The target was human abasic site processing protein HMCES.

Target sequence: CGRTSCHLPRDVLTRACAYQDRRGQQRLPEWRDPDKYCPSYNKSPQSNSPVLLSRLHFEKDADSSERIIAPMRWGLVPSWFKESDPSKLQFNTTNCRSDTVMEKRSFKVPLGKGRRCVVLADGFYEWQRCQGTNQRQPYFIYFPQIKTEKSGSIGAADSPENWEKVWDNWRLLTMAGIFDCWEPPEGGDVLYSYTIITVDSCKGLSDIHHRMPAILDGEEAVSKWLDFGEVSTQEALKLIHPTENITFHAVSSVVNNSRNNTPECLAPV

Starting nanobody sequence: EVQLVESGGRLVRTGGSLRLSCAASGFTFSTYAMGWFRQAPGKEREVVAAISWSGGITWHADFVKGRFTISRDNAKNTVYLQMNSLKPEDTAVYYCAAKSYQFYDSPKEYKYWGQGTQVTVSS

Predicted structure:
């Protein structure tokens, strides 16, 4: 998983993240660093995307079931990294394989600190290798959605009313992530960064790609992954598996260029 | 304490019209999506129509499209279902239900439920 869409305006995104705390109280997640949120139909590694994490990471004695939403850099920068420029990291931390997560120091250490997050997106892209050509067919992959009245095409942006009918009730994709905190050696703000955990693809996606992000399907899974105060690493890792509750459609090659940020990136073809 | 109270269900003739109301209390109504569900004898509860928290987005099941219209009045904490061109197969207990902000088609996603109101359509 190396490309996502996360394009919702902040207020729409926040409402899509409504949840219940452990007492059954309805809440919205509280933002940290909202100005770093950069919505786009075409997010790539090293860009910022919003993640959910427990309030307990920020406030001593906080209710660990309460959620913070914050933009973080895609591509985990380990706390021990010595260079001043994160782009100089010599190994790929965009994804973390579930079968080796406890063997890689870059992921094992923050996971042991309870640094679990939920990575948010409209959905993700994968490229299918086509037999008989050297071209790849991109697909947009997402949770099944309820169709709304007078729904426009998913990628149509010909009016604000059409956009609203597709996206204002969109179920966000929720992926399991690990984050870490890096203090730049020359000073400045602490860098929060994440990796997306991957698993073998479910049968429904196996013809497109052999790996998929670990998807947390439903509020129980999301709550358990986030709640490092009440859910151990061992129990949390049981949540990491493929899911068949996923759908997709083919999209045009517009998404191939990561600079393209238009609804055409995810429009069905 | 949260309460959803449906009203307006009664016996009507085929082709008739009926308006259901659901009065809500005990929560901030304007932050909840609302749905109308129905359950006929011997059948599973099924979603009929839904409306977003703001009222800007609605959804209607194919079997009622063009005949039923969901609406809401956030000032009165009330959601409505206007039922036109009623058919005998519309006979059921109708329930309103609430879910934070977004609606979904599965009954298990809704937190609050009313007691239901009976609609009977005679031929």
């Amino acid at each position: 998983c190396g490309r996502t869409s996360c394009h919702l305006p902040r207020d729409v995104l926040t409402r899509a993240c409504a949840y219940q705390d452990r007492r059954g109280q309805q809440r919205l997640p509280e933002w940290r660093d909202p100005d770093k949120y950069c919505p786009s139909y075409n997010k790539s590694p090293q860009s910022n995307s919003p993640v959910l994490l427990s309030r307990l990471h920020f406030e001593k004695d906080a209710d660990s079931s309460e959620r913070i939403i914050a933009p973080m850099r895609w591509g985990l920068v380990p706390s021990w990294f010595k260079e001043s420029d994160p782009s100089k990291l010599q190994f790929n931390t965009t994804n973390c394989r579930s079968d080796t997560v406890m063997e890689k120091r870059s992921f094992k250490v923050p996971l042991g600190k309870g640094r679990r997050c939920v990575v948010l997106a409209d959905g993700f892209y994968e490229w299918q290798r086509c037999q008989g050509t050297n071209q790849r067919q991109p697909y947009f992959i997402y949770f099944p959605q309820i169709k709304t009245e007078k729904s426009g095409s998913i990628g149509a942006a010909d009016s604000p009313e059409n956009w609203e009918k597709v996206w204002d009730n969109w179920r966000l994709l929720t992926m399991a992530g690990i984050f870490d905190c890096w203090e730049p050696p020359e000073g400045g703000d602490v860098l929060y960064s994440y990796t997306i955990i991957t698993v073998d693809s479910c049968k429904g996606l196996s013809d497109i790609h052999h790996r998929m992000p670990a998807i947390l399907d439903g509020e129980e899974a999301v709550s358990k992954w986030l709640d490092f105060g009440e859910v151990s690493t061992q129990e949390a890792l049981k949540l990491i598996h493929p899911t068949e509750n996923i759908t997709f459609h083919a999209v045009s090659s517009v998404v191939n260029n990561s600079r393209n940020n238009t609804p055409e990136c995810l429009a069905p073809v | 304490e949260v309460q959803l109270v449906e009203s307006g269900g009664r016996l009507v003739r085929t082709g008739g019209s009926l308006r259901l109301s659901c009065a809500a209390s005990g929560f901030t109504f304007s932050t909840y999506a609302m749905g109308w569900f129905r359950q006929a004898p011997g059948k599973e509860r099924e979603v009929v129509a839904a409306i977003s928290w703001s009222g800007g987005i609605t959804w209607h099941a194919d079997f009622v499209k063009g005949r039923f219209t969901i609406s809401r009045d956030n000032a009165k904490n009330t959601v409505y279902l206007q039922m036109n061109s009623l058919k005998p197969e519309d006979t059921a207990v109708y329930y309103c239900a609430a879910k934070s902000y977004q609606f979904y088609d599965s009954p298990k996603e809704y937190k609050y439920w009313g007691q239901g109101t009976q609609v009977t359509v005679s031929s």

All structures and binding outcomes here were computed, and none was measured in an experiment.

## Variant 1

Mutating the binder's Gly26 to Arg in CDR1 and Lys111 to Asp in CDR3 (numbered sequentially along each chain) gave a large predicted loss. Gly26 had no stable contact, while Lys111 had hydrogen bonded to target Gln20 and the Gly24 backbone. The variant could not be placed reliably on HMCES, so its contacts offered no explanation.

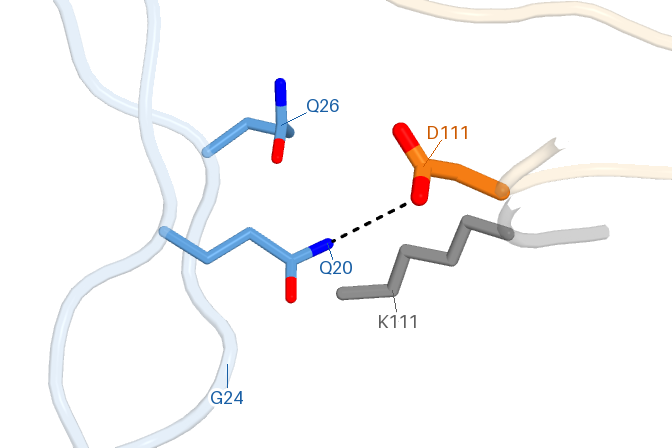
Lys111 to Asp near target Gln20, Gly24 and Gln26, with the old side chain gray, the new one orange and target residues blue. Only one of the repeated predictions is pictured each time, with dashes for its possible hydrogen bonds; only those that persist from model to model count as bonds in the text.

## Variant 2

With Gln102 to Tyr and Lys111 to Asp, both in CDR3, computed binding went down sharply from the starting design. Gln102 had rested against target Ala16 and Asn169 and hydrogen bonded to the Trp170 backbone. A bulky ring may not fit there, but the new binding mode was uncertain and neither mutation was isolated.

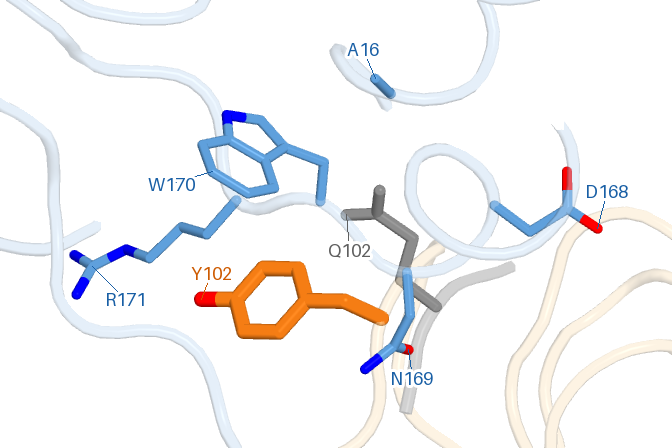
Gln102 to Tyr, with target Ala16, Asn169 and Trp170.

## Variant 3

Gly56 to Asp in CDR2, together with Lys111 to Asp, ranked higher than the start and became the running best. Gly56 had grazed target Glu164, whereas Asp56 lightly touched Glu149, Lys150 and Lys165, where the lysines may suit an acid. Asp111 stayed against target Gln20 and traded the lysine's hydrogen bonds for bonding to Gln26. Binder Thr58 gained a hydrogen bond to target Glu149, and binder Ile57 lost contact with Asp168. Asp111 alone therefore seemed unlikely to explain the earlier losses.

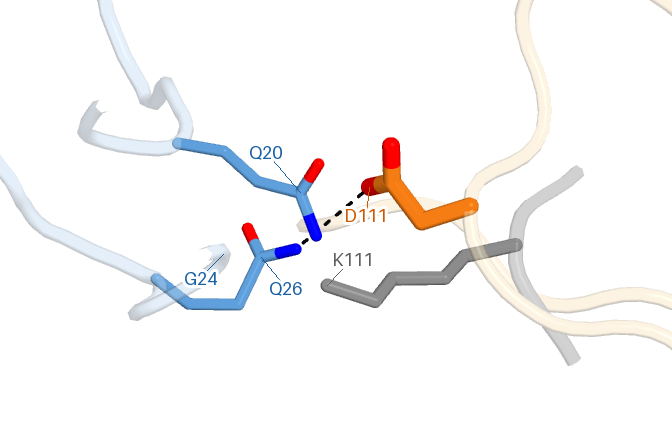
Lys111 to Asp beside target Gln20, Gly24 and Gln26.

## Variant 4

The predicted effect of reverting Asp56 to Gly and mutating Gln102 to Thr was strongly negative, and no dependable complex emerged. Threonine may be too short to reach the target's Trp170 backbone as glutamine had. Together with the tyrosine result, this suggested that glutamine's length and amide suited the site, although both variants carried another mutation.

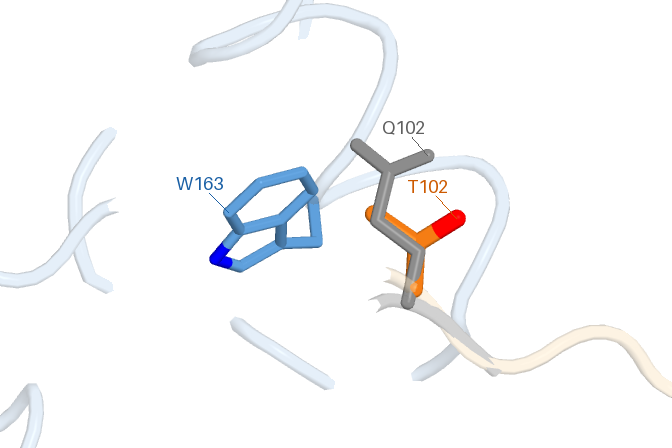
Gln102 to Thr with target Trp163, the old binder laid onto the new pose.

## Variant 5

Combining Asp56 to Gly with Tyr104 to Ser in CDR3 made the modelled interaction much weaker. Tyr104 had lain against target Arg171, and serine offers an arginine far less surface than an aromatic ring does. That may have mattered, but the variant's placement was too uncertain to tell.

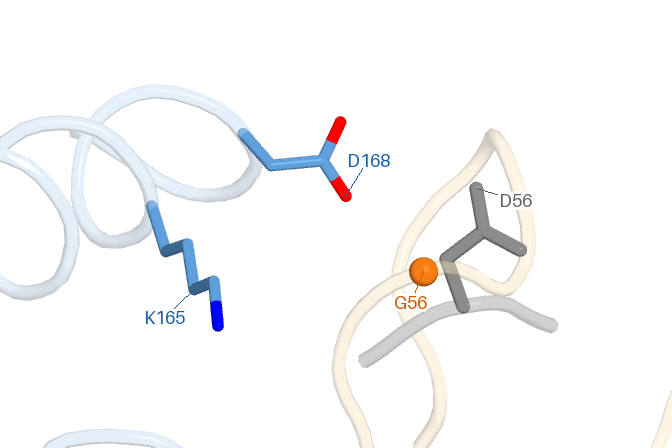
Asp56 to Gly, with target Lys165 and Asp168.

## Variant 6

A variant with Asp56 to Gly and Ile57 to Lys, both in CDR2, ranked far lower than the running best. Ile57 had packed against target Thr148 and Lys165. Lys57 kept the Thr148 contact, formed a salt bridge with Asp168 and hydrogen bonded to the Glu164 and Lys165 backbones, while Gly56 had no lasting partner.

Elsewhere, binder Tyr32 and Tyr112 gained hydrogen bonds, but Asp111 lost its bond to target Gln26 and Glu109 approached the like charge of target Asp217. The new polar contacts may not have repaid the cost of putting a charge where a hydrophobic side chain had been.

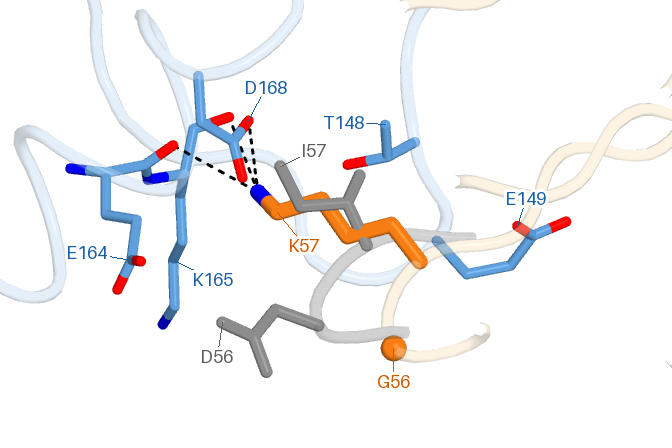
Ile57 to Lys and Asp56 to Gly, with target Thr148, Glu164, Lys165 and Asp168.

## Variant 7

Trp59 to Tyr in CDR2 and Ser106 to Arg in CDR3 produced a predicted gain, and both joined the running best. Tyr59 kept an aromatic ring against target Ile146. Ser106 had no regular partner, whereas Arg106 formed a salt bridge with target Asp217, close to the positive Arg171. Binder Glu109 did the converse, pairing with Arg171 while lying near Asp217. These complementary charges may have helped, as may the smaller ring.

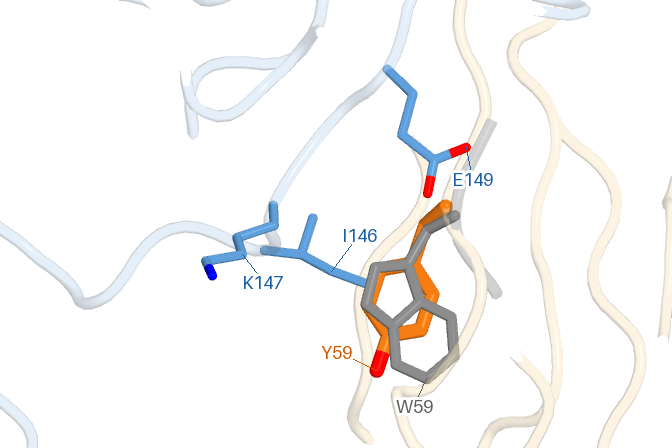
Trp59 to Tyr, with target Ile146, Lys147 and Glu149.

## Variant 8

Arg106 to Tyr alone left computed binding about the same and was not kept. Tyr106 only brushed target Arg171, and the bridge to Asp217 disappeared. Binder Asp56 gained a salt bridge with target Lys165, while binder Lys65, Ser100 and Tyr101 lost contacts. Arginine thus appeared dispensable at 106, although shifts elsewhere may have compensated.

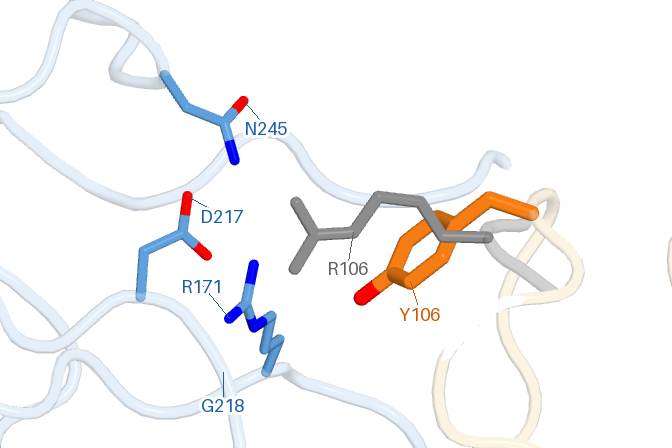
Arg106 to Tyr, with target Arg171, Asp217, Gly218 and Asn245.

## Variant 9

The predicted effect of Ser100 to Pro in CDR3 was neutral, so serine stayed. Proline, which lacks a hydroxyl, replaced the hydrogen bond to target Gln26 with packing against Ala18 and Gln26. Binder Asp56, Ile57 and Tyr104 gained contacts as Tyr101, Asp105 and Glu109 lost others, in what seemed an even exchange.

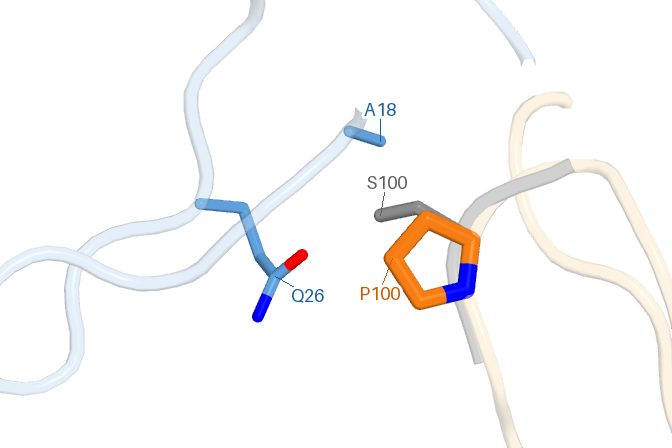
Ser100 to Pro beside target Ala18 and Gln26.

## Variant 10

Ser54 to His and Asp56 to Gly in CDR2, with Phe103 to Met in CDR3, brought a large predicted loss. In the running best, Ser54 had no consistent contact, the Asp56 backbone bonded to that of target Ser151, and Phe103 sat against target Ile146, Thr148 and Asn169. Without a trustworthy model of the new complex, the cause remained unclear.

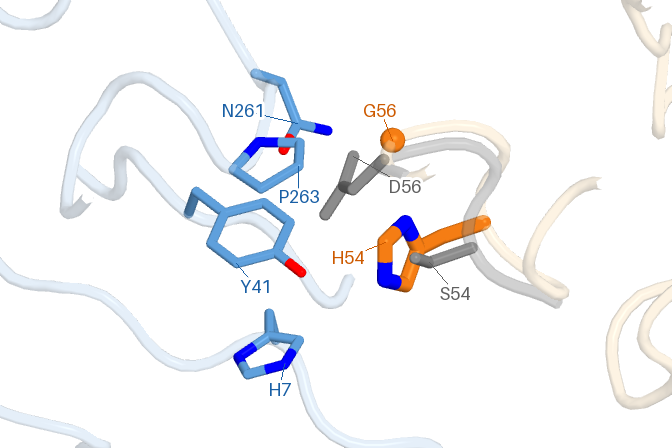
Asp56 to Gly and Ser54 to His with target His7, Tyr41, Asn261 and Pro263, the old binder laid onto the new pose.

## Variant 11

With Asp56 to Gly, Phe103 to Met and Asp111 to Asn, the modelled interaction was about as strong as before, and the running best stood. Gly56 preserved the backbone bond to target Ser151, which needs no side chain. Met103, still hydrophobic, retained target Thr148 and Asn169 but lost Ile146. Asn111 hydrogen bonded to target Gln20 as well as Gln26, while binder Arg106 and Glu109 lost their salt bridges. Gly56 and Met103 were therefore tolerated, at least in this combination.

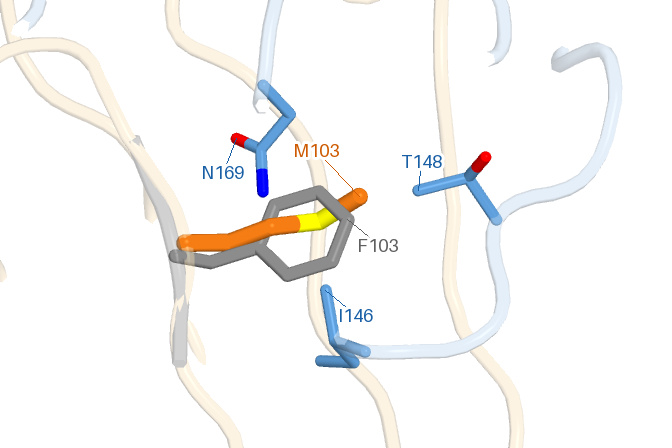
Phe103 to Met, with target Ile146, Thr148 and Asn169.

## Variant 12

After Asp105 to Glu in CDR3, computed binding went up slightly, and the mutation was carried forward. Asp105 had pressed against target Ile146, which Glu105 only skimmed. Easing a charge away from a hydrophobic side chain could have helped, but no new contact accounted for the gain.

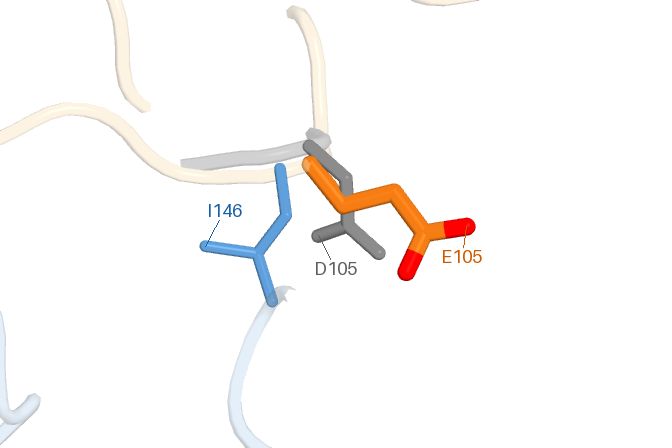
Asp105 to Glu beside target Ile146.

## Variant 13

Ser54 to His and Thr58 to Glu in CDR2, plus Lys99 to Arg in CDR3, ranked far lower, with no well-defined binding mode. Of the replaced residues, only Thr58 had engaged the target steadily, lying against Ser151 and bonding backbone to backbone with Glu149. Repulsion between binder Glu58 and target Glu149 was a possible cause, but was not tested separately.

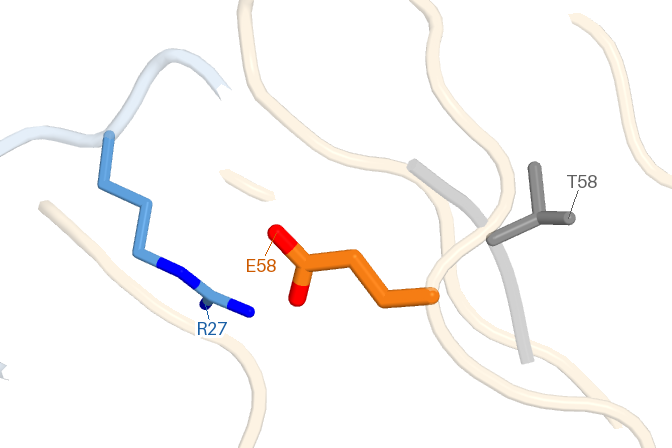
Thr58 to Glu with target Arg27, the old binder laid onto the new pose.

## Variant 14

Ser54 to His with Glu109 to Asp in CDR3 gave no clear predicted change, and neither was adopted. His54, like serine, made no persistent contact, so it seemed unlikely to have caused the earlier losses by itself. The shorter Asp109 kept the salt bridge with target Arg171 and was no longer close to Asp217, without evident benefit.

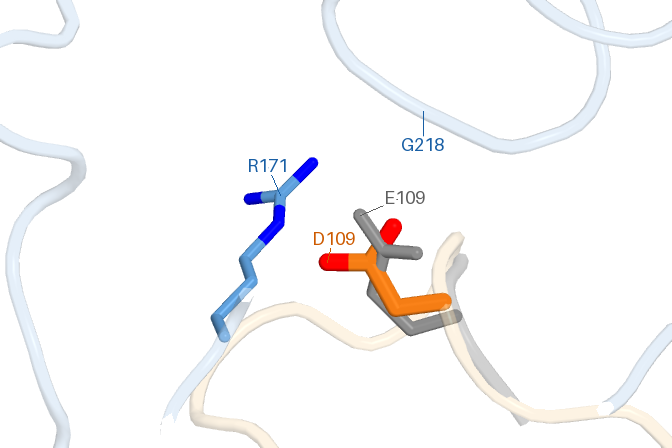
Glu109 to Asp, with target Arg171 and Gly218.

## Variant 15

Mutating Trp53 to Asp in CDR2 and Phe103 to Thr in CDR3 made the modelled interaction far weaker. Trp53 had leaned on target Arg15, and Phe103 on target Ile146, Thr148 and Asn169. Small polar side chains probably could not replace that aromatic surface, although the new complex was too uncertain to show which mutation mattered more.

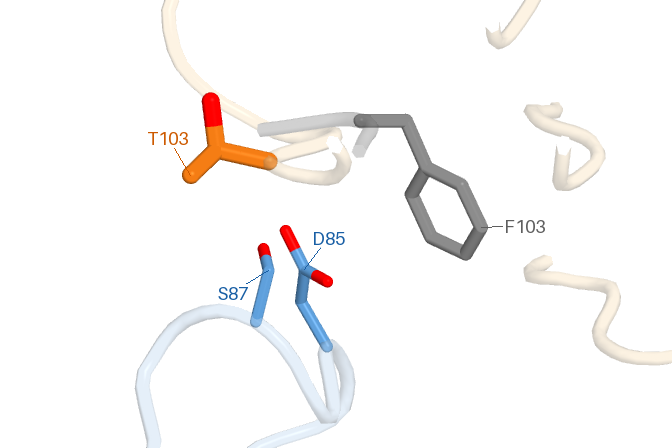
Phe103 to Thr with target Asp85 and Ser87, the old binder laid onto the new pose.

## The resulting design

The overall best was variant 12, which ranked far higher than the start. It carried Gly56 to Asp, Trp59 to Tyr, Asp105 to Glu, Ser106 to Arg and Lys111 to Asp.

Final sequence: EVQLVESGGRLVRTGGSLRLSCAASGFTFSTYAMGWFRQAPGKEREVVAAISWSGDITYHADFVKGRFTISRDNAKNTVYLQMNSLKPEDTAVYYCAAKSYQFYERPKEYDYWGQGTQVTVSS

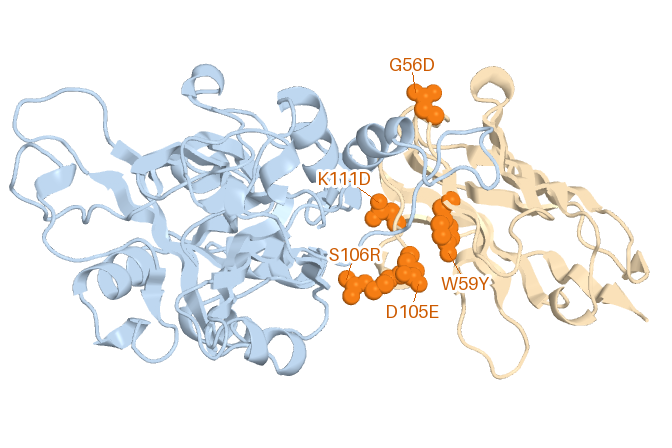
The whole final complex, with HMCES pale blue, the binder pale orange and side chains that differ from the start as orange spheres.

## What the predictions favored

CDR2 and CDR3 carried most of the confidently modelled interface. The predictions favored aromatic or hydrophobic binder side chains over the target's Ile146 to Thr148 stretch: Ile57, Tyr59 and Phe103, with methionine tolerated at 103 in one combination. They also favored keeping rings against target arginines, with Trp53 and the unvaried Tyr101 on Arg15, and Tyr104 on Arg171.

Among polar contacts, the favored binder kept Gln102 at the target's Trp170 backbone and paired the backbones of Asp56 and Thr58 with target Ser151 and Glu149. Asp56 also reached target Lys165, and aspartate or asparagine at 111 suited target Gln20 and Gln26. Glutamate was slightly preferred to aspartate at 105. Binder Arg106 and Glu109 complemented target Asp217 and Arg171, although these bridges appeared replaceable.

The predictions argued against small polar replacements for the rings at binder positions 53, 103 and 104, lysine at 57, glutamate at 58, and tyrosine or threonine at 102. Each of these cautions came from variants with more than one mutation, so none was established alone.